# Fitting a minibinder to orotidine 5'-phosphate decarboxylase

This site on orotidine 5'-phosphate decarboxylase posed a problem of mixed chemistry. Leucines and aromatic rings lay beside acidic and basic side chains and loops with exposed backbone. A binder covering such a surface has to displace water from the nonpolar parts while leaving the polar groups either solvated or paired.

The target sequence was: MNYKEKLIVALDYDNLESAKKTIDELKDEVEIFKVGLELFLNSYGKAVDYIHSLEKKVFLDLKFHDIPNTTFAASKFAIEKDVFMFNIHASVGSETMKKVAELTKNKSQLAIAVTVLTSLTDSNLNEMFSTTKTTKEIVSQLADLAYKSGLNGIVCSPLEAKSVKEKYGKNFKTICPGVRPKWAAKNDQKRVMTPYEAIKNNCDYIVVGRPITKSDNPKEAAKLVLDEIKQAII

The starting minibinder, 84 residues long, was: GKTLEQIMRLLLNAMLGAAKAVKTRAELFAKFDANFAKYFSQVSDSPKEKEDFKIYAYAVKKLTTRKLDRKNAGLPDSGDDDDN

Co-folded model of the target and the binder:
Amino acid sequence: MNYKEKLIVALDYDNLESAKKTIDELKDEVEIFKVGLELFLNSYGKAVDYIHSLEKKVFLDLKFHDIPNTTFAASKFAIEKDVFMFNIHASVGSETMKKVAELTKNKSQLAIAVTVLTSLTDSNLNEMFSTTKTTKEIVSQLADLAYKSGLNGIVCSPLEAKSVKEKYGKNFKTICPGVRPKWAAKNDQKRVMTPYEAIKNNCDYIVVGRPITKSDNPKEAAKLVLDEIKQAII
Amino acid sequence: GKTLEQIMRLLLNAMLGAAKAVKTRAELFAKFDANFAKYFSQVSDSPKEKEDFKIYAYAVKKLTTRKLDRKNAGLPDSGDDDDN
């Protein structure tokens, strides 16, 4: 895998024009861009088309989460749009995940499970499900279901990536948001892995947004992140 | 007649407005059902266009629900949590 392909740049924009400006600035450095709900909807899907016109890959991050037929139809839509990567919630269940996994079987495209949103706490899950299990335990259970269903990987914390890879092997991919370089660290109490540390901890892909897109020089920010990735692979 | 993109724009704009105006999910979902019925009826007879509109509409409902929830919680109207 090319070291540049381990970086996914999140396009946190609400309009095509702003996204195009950033894509154009990054096109020589970045291979994969993430398109979420807001950009996808406000561009009417044209952000995906634009990225593809530059021969770059898309992670379509819509987190499909509906009844089986709807989730399958949405996943098929992503496949027909030729996106490299898309995600569904593991809570759609193993039957739905198995059907979605068939869409990517023998293809280079990746269907990724979302387990527990990072915004949810143990207390939130107890309230929702009357469970005494921690978020970590529920993440592990959902990852196991995704793996057994044949999905290509999960979104997980960079702290968890090594354990996931040790348990499920090289073919089950880890897509890790919440990675920031030291020079773009937020002043909060949560420990956040750098790109170097994340790759050393077996993140297959890291997702980086504002440290790059809101930098004074996005191209140089991307180069610095890519340099960390390259150094970690050695 | 309208193109699929024009119909999609009408749905999105109606639902963004609804998310600003209503206070509850029940009100939002009632607005969604009415707008979906209105605009789906304008989609061509093409099975592909009908399917594409349904997927787009699903995403519109998801986005506007998130915006309403954040407004009611006093949170900023910011993007995905991947940057966090």

All structures and outcomes here were computed, and none was checked by experiment. Each design made one change to the baseline, meaning the best design up to that point.

## 1. L12K

The calculation disfavored L12K, in the binder's first helix. The leucine had only grazed target L41, N42 and Y44, whereas the lysine hydrogen-bonded to N42 and Y44. However, the binder shifted, and its I55 lost contact with target A73. The new polar interactions may have come at the expense of the fit elsewhere.

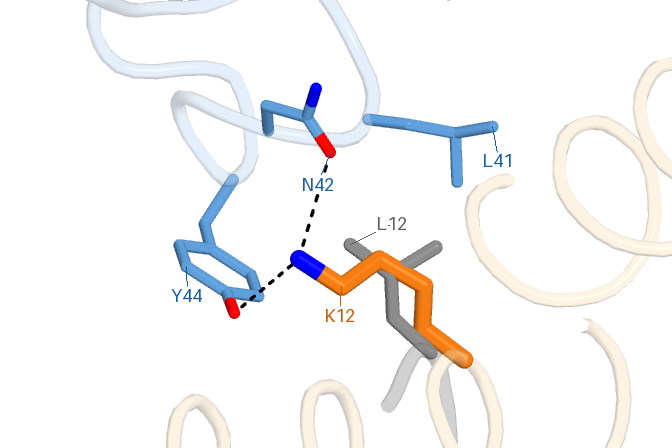
L12K is shown beside target L41, N42 and Y44, with the old side chain gray, the new one orange and target residues blue. Throughout, dashed lines are the polar contacts of just the one model drawn; the description keeps to bonds found in a majority of the models.

## 2. E5F

E5F, also in the first helix, was disfavored. The glutamate had rested against target Y44 and formed a salt bridge with target K46. Phenylalanine touched both residues but could not pair with the lysine's charge, which probably accounted for the loss.

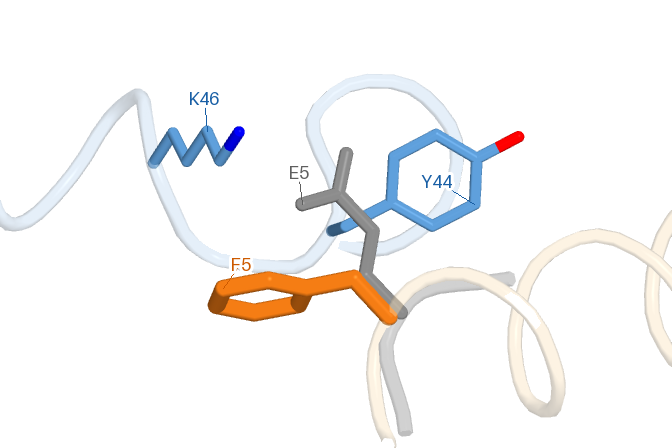
E5F is shown with target Y44 and K46.

## 3. D82Y

D82Y, in the binder's C-terminal loop, made no appreciable difference to the calculation and was not kept. The aspartate had lain at the fringe of target K34, P177 and V207, and the tyrosine found no consistent partner. Apparently little was given up and nothing gained.

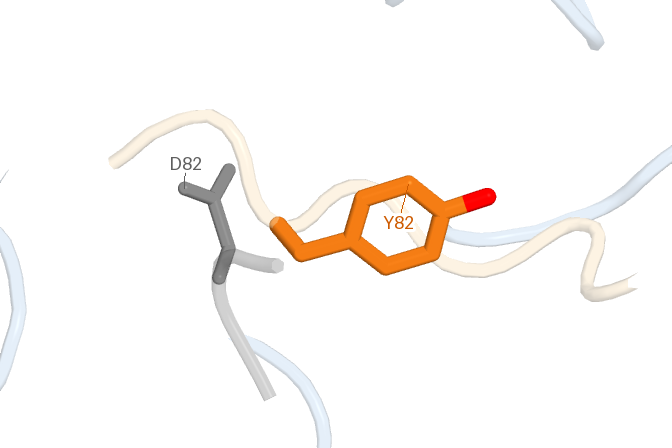
D82Y is shown with the old binder laid onto the new pose and no target residue near enough to draw.

## 4. Y58E

In the third helix, Y58E came out level with the baseline, so tyrosine stayed. Its ring had lain against target F64 and D66, and it had hydrogen-bonded to the backbone of H65. Glutamate gave this up and put negative charge near D66, while binder I55 lost target A73. A new salt bridge between binder K48 and target E80 may have compensated, but the contacts did not fully explain the tolerance.

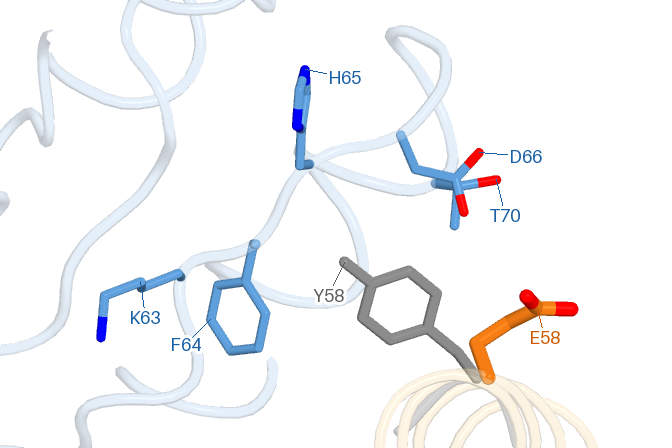
Y58E is shown with target K63, F64, H65, D66 and T70.

## 5. K62Q

One turn further along that helix, K62Q was disfavored by the calculation. The lysine had leaned on target L37 and hydrogen-bonded to the backbone of target L62 and K63. Glutamine merely brushed target L37 and H65. Being shorter and neutral, it seemed a poor substitute for a long chain delivering an ammonium group to the backbone.

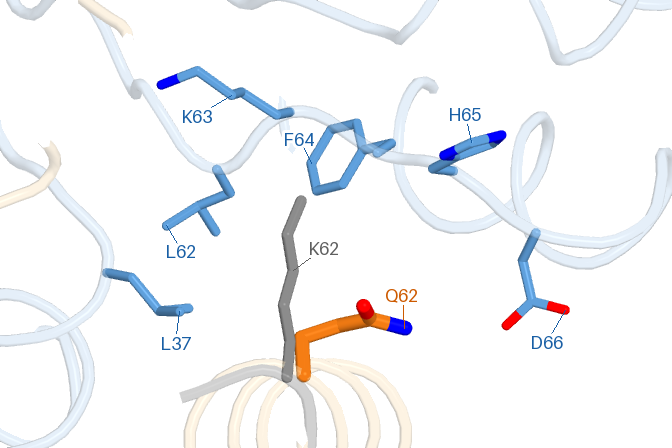
K62Q is shown with target L37 and the stretch from L62 to D66.

## 6. S78T

The calculation favored S78T, in the C-terminal loop, and this design became the baseline. Serine had made no lasting contact, while threonine came just within reach of target D12 and R210. Binder D81 also settled against D12, despite their like charges. The branched side chain may have restricted the loop's shape, since these contacts alone offered no clear reason for the gain.

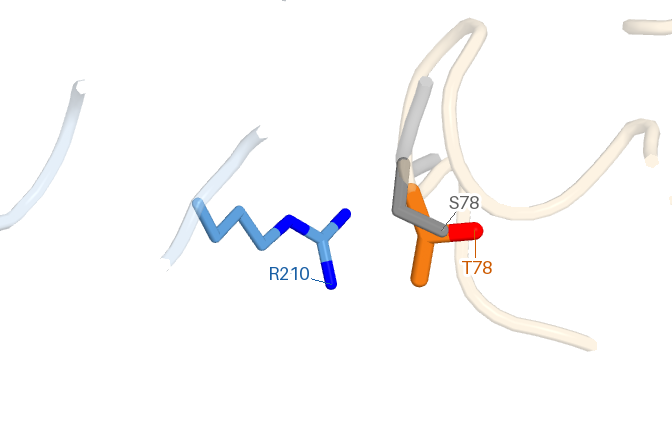
S78T is shown near target R210.

## 7. E5M

Back in the first helix, E5M was disfavored relative to the new baseline. Methionine lay against target Y44 and K46 but lacked the glutamate's salt bridge to K46. A flexible nonpolar chain had now fallen short just as a rigid ring had, pointing to the missing charge as the likely cause.

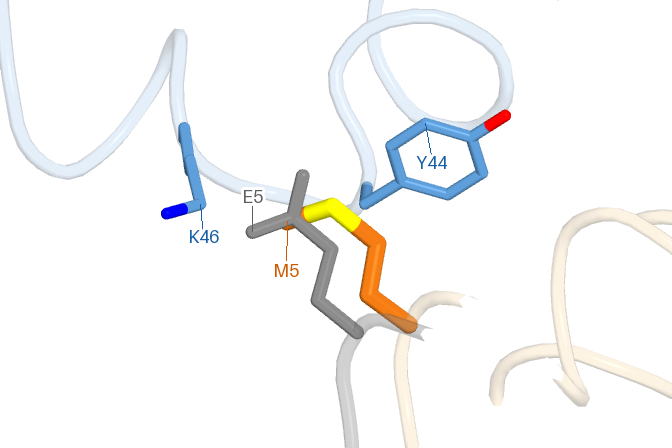
E5M is shown with target Y44 and K46.

## 8. D80E

D80E, in the C-terminal loop, was strongly disfavored. The aspartate had nestled against target G36, L37 and E38, hydrogen-bonding to the backbone of the latter two. Glutamate left that niche and made only glancing contact with target R210. Binder V60 also lost target L41, and binder D77 and D81 moved away from target E38 and D12, respectively.

Target L37 and E38 began a helix, a place where backbone NH groups generally lack partners and welcome a carboxylate. One extra methylene probably spoiled that geometry, even though the charge was unchanged.

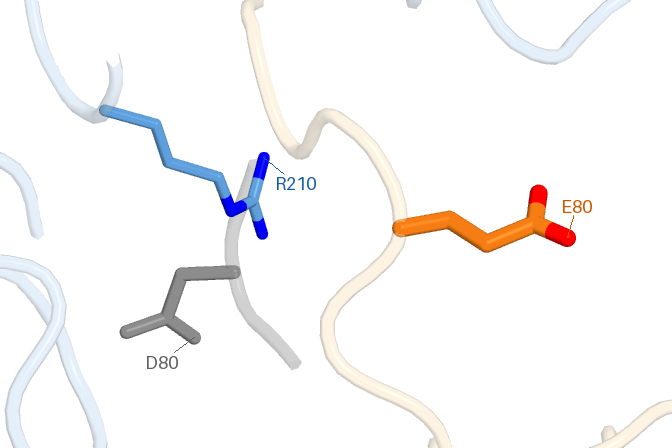
D80E is shown near target R210, with the old binder laid onto the new pose.

## 9. E5Y

The calculation disfavored E5Y, in the first helix, by a wide margin. Like phenylalanine and methionine, tyrosine kept contact with target Y44 and K46 but forfeited the salt bridge. All three results were consistent with a need for the acid here, although the contacts did not reveal why tyrosine cost so much more.

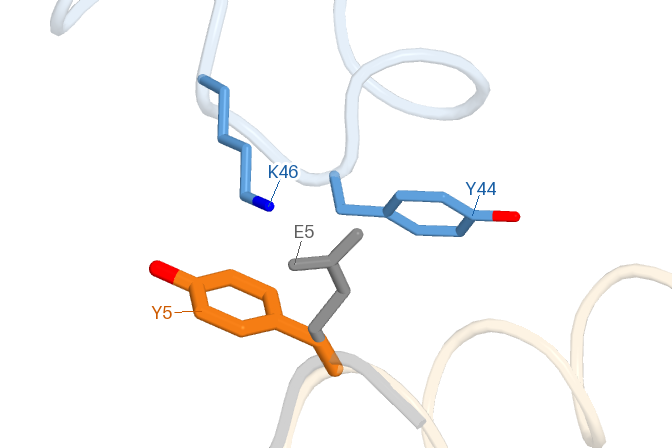
E5Y is shown with target Y44 and K46.

## 10. D81T

D81T, in the C-terminal loop, was favored and joined S78T in the baseline. The aspartate had formed a salt bridge with target R210 while pressing against the like charge of target D12. Threonine rested on R210 and no longer engaged D12. Relief from repulsion plausibly outweighed the lost ion pair, making a neutral residue the better fit between opposite charges.

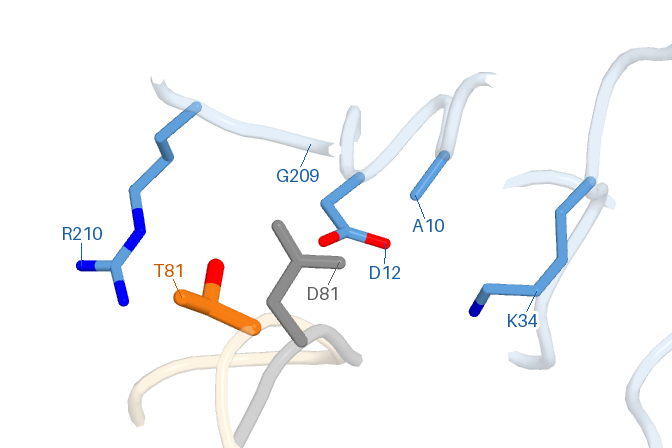
D81T is shown with target A10, D12, K34, G209 and R210.

## 11. A59L

The calculation favored A59L, in the third helix, and the change was carried forward. Alanine had reached only target L41, whereas leucine extended into a hydrophobic patch formed by target L37, F40, L41, L62 and F64.

There were adjustments nearby. Binder K62 lost its hydrogen bond to the backbone of target L62, binder L63 lost contact with target E38, and binder D80 came close to the like charge of E38. Burying more nonpolar surface most likely repaid any cost of these shifts.

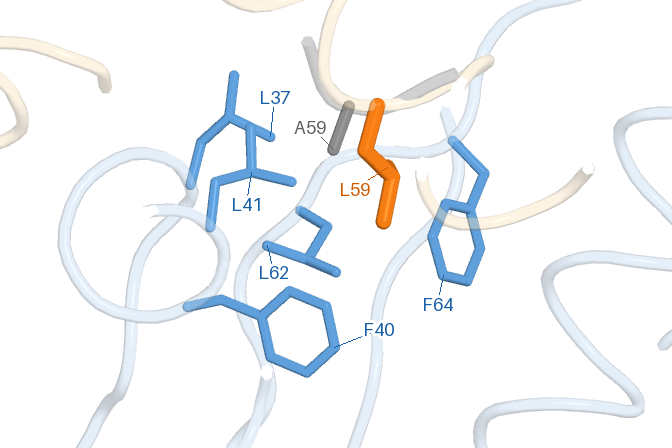
A59L is shown with target L37, F40, L41, L62 and F64.

## 12. Y56F

Y56F, in the third helix, was neither favored nor disfavored, and the baseline stood. Removing the hydroxyl eliminated a hydrogen bond to the backbone of target L41, while the ring still lay on L41 and Y44. Binder L12 also lost touch with target N42. The hydrogen bond seemed to add little, perhaps because water could serve the backbone about as well.

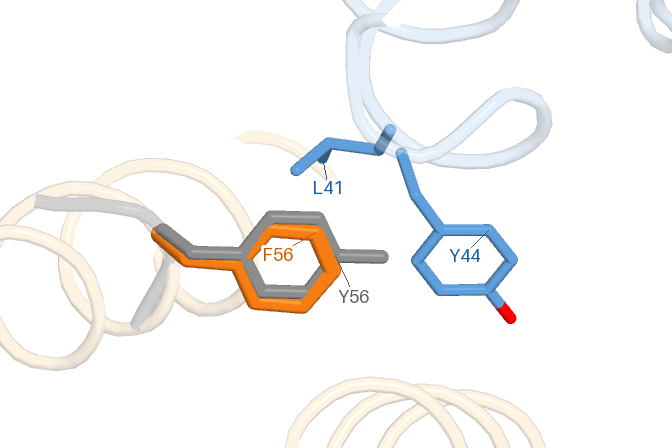
Y56F is shown with target L41 and Y44.

## 13. I55V

Trimming the neighboring residue with I55V left the prediction essentially unchanged, and isoleucine was retained. Valine covered the same target residues, A73, A74 and F77, so the smaller branched side chain appeared sufficient. Binder D52 gained contact with target F77 but also approached the like charge of target E80.

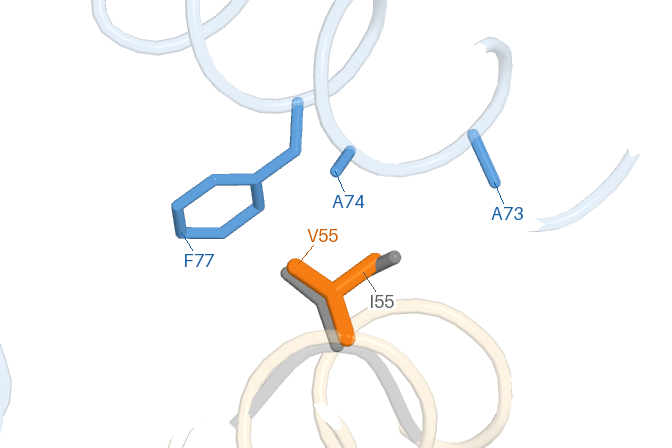
I55V is shown with target A73, A74 and F77.

## 14. K67H

K67H, further along the third helix, was disfavored by the calculation. The lysine's salt bridge with target E38 became a hydrogen bond from histidine, which is shorter and usually neutral. Binder L63 regained contact with E38, but binder D80 lost its packing against target G36 and L37 and its hydrogen bond to the E38 backbone. The lysine may therefore have both paired with the target's acid and helped the acidic loop sit nearby.

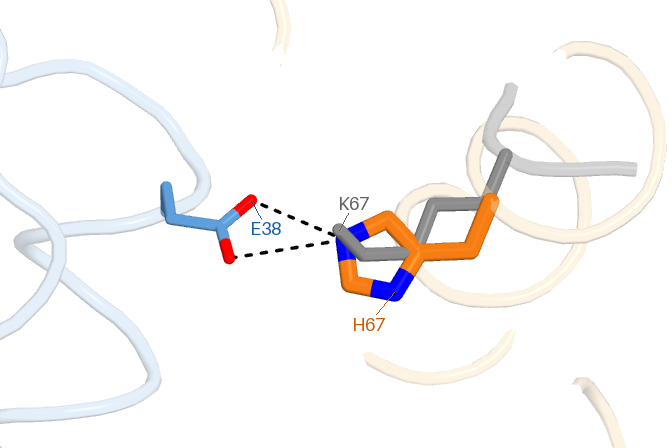
K67H is shown with target E38.

## 15. E51D

The calculation was indifferent to E51D, in the third helix, and the change was not adopted. Glutamate had only skimmed target A73, and the shorter aspartate made no persistent contact. That fitted a position at the edge of the interface.

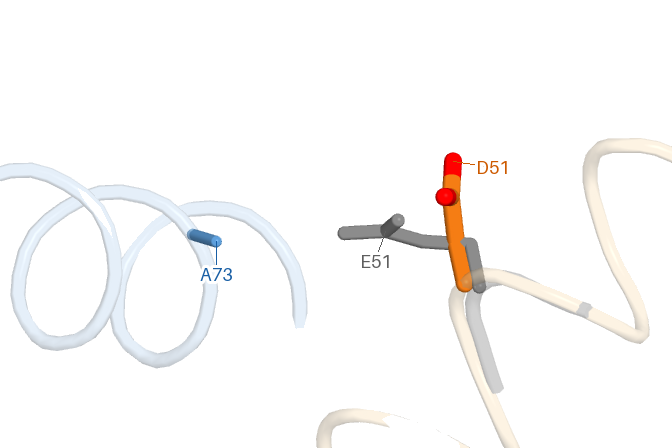
E51D is shown with target A73.

## 16. A18E

A18E, in the first helix, fared about the same as the baseline, which stayed in place. Neither alanine nor glutamate engaged the target consistently, so the added charge presumably had little to act on.

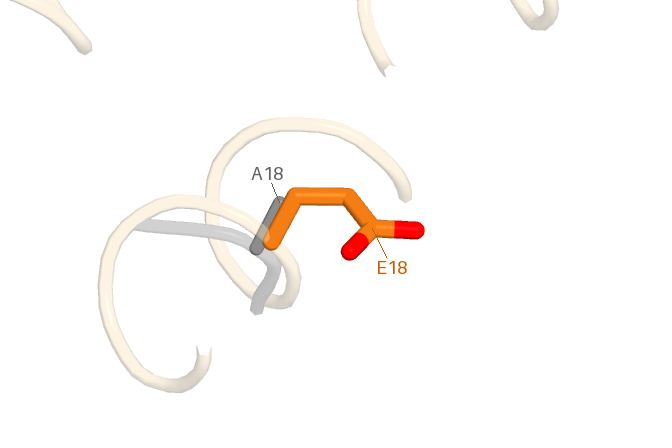
A18E is shown with no target residue near enough to draw.

## 17. Y56V

With Y56V, in the third helix, the calculation showed no clear preference, and tyrosine remained. Valine gave up the backbone hydrogen bond to target L41 and the contact with target Y44, and scarcely reached L41 at all. Elsewhere, binder L12 moved from target N42 to L41, binder K48 formed a salt bridge with target E80, and binder L63 met target E38. Either the ring contributed less than its contacts suggested, or these adjustments made up for it.

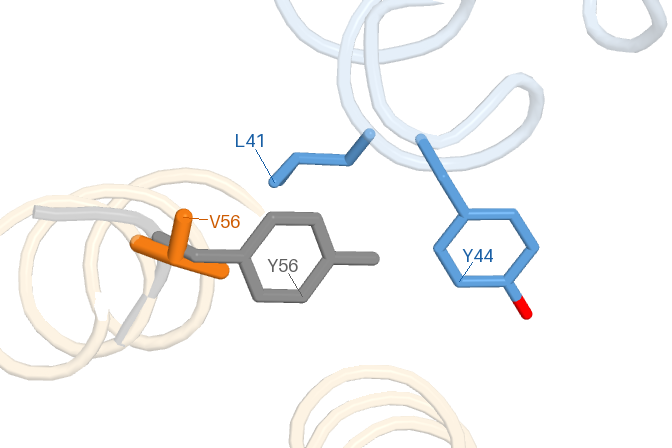
Y56V is shown with target L41 and Y44.

## The final design and what the target wanted

The best design came from A59L in design 11 and carried S78T/D81T/A59L. The calculation strongly favored it over the starting binder, and its interface was predicted with confidence.

Its sequence was: GKTLEQIMRLLLNAMLGAAKAVKTRAELFAKFDANFAKYFSQVSDSPKEKEDFKIYAYLVKKLTTRKLDRKNAGLPDTGDTDDN

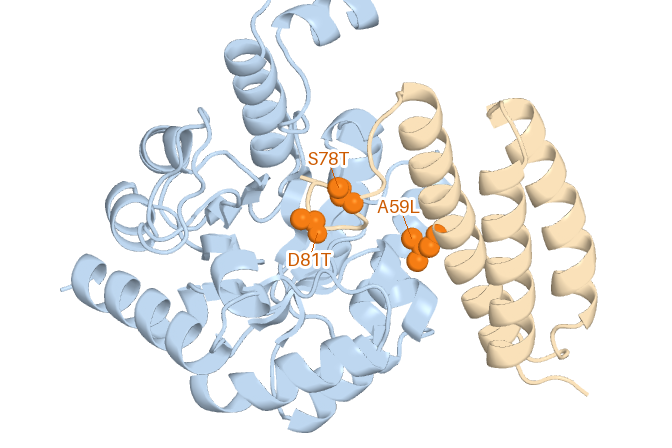
The whole final complex is shown with the target pale blue, the binder pale orange and the side chains of S78T/D81T/A59L as orange spheres.

The predictions favored a hydrophobic face on the binder's third helix. At its center, leucine was preferred to alanine at position 59, where it reached target L37, F40, L41, L62 and F64. Binder V60 and L63 extended that face, though neither was varied. Its flanks were more forgiving: position 55 accepted isoleucine or valine, position 56 tyrosine, phenylalanine or valine, and position 58 tyrosine or glutamate.

Around this core, the predictions favored charged side chains with well-placed partners. These were glutamate at binder position 5 for target K46, lysine at 62 for the backbone of target K63, and lysine at 67 for target E38. In the binder's loop, they favored aspartate at 80 against the backbone of target L37 and E38, and threonine at 78 and 81, near target R210.

The changes to avoid, according to the predictions, were trading the salt bridges at binder positions 5 and 67 for neutral contacts, replacing lysine 62 with a shorter amide, putting lysine at 12, and lengthening the aspartate at 80. An acid at binder position 81, beside target D12, was also better replaced, even though it had a salt bridge of its own.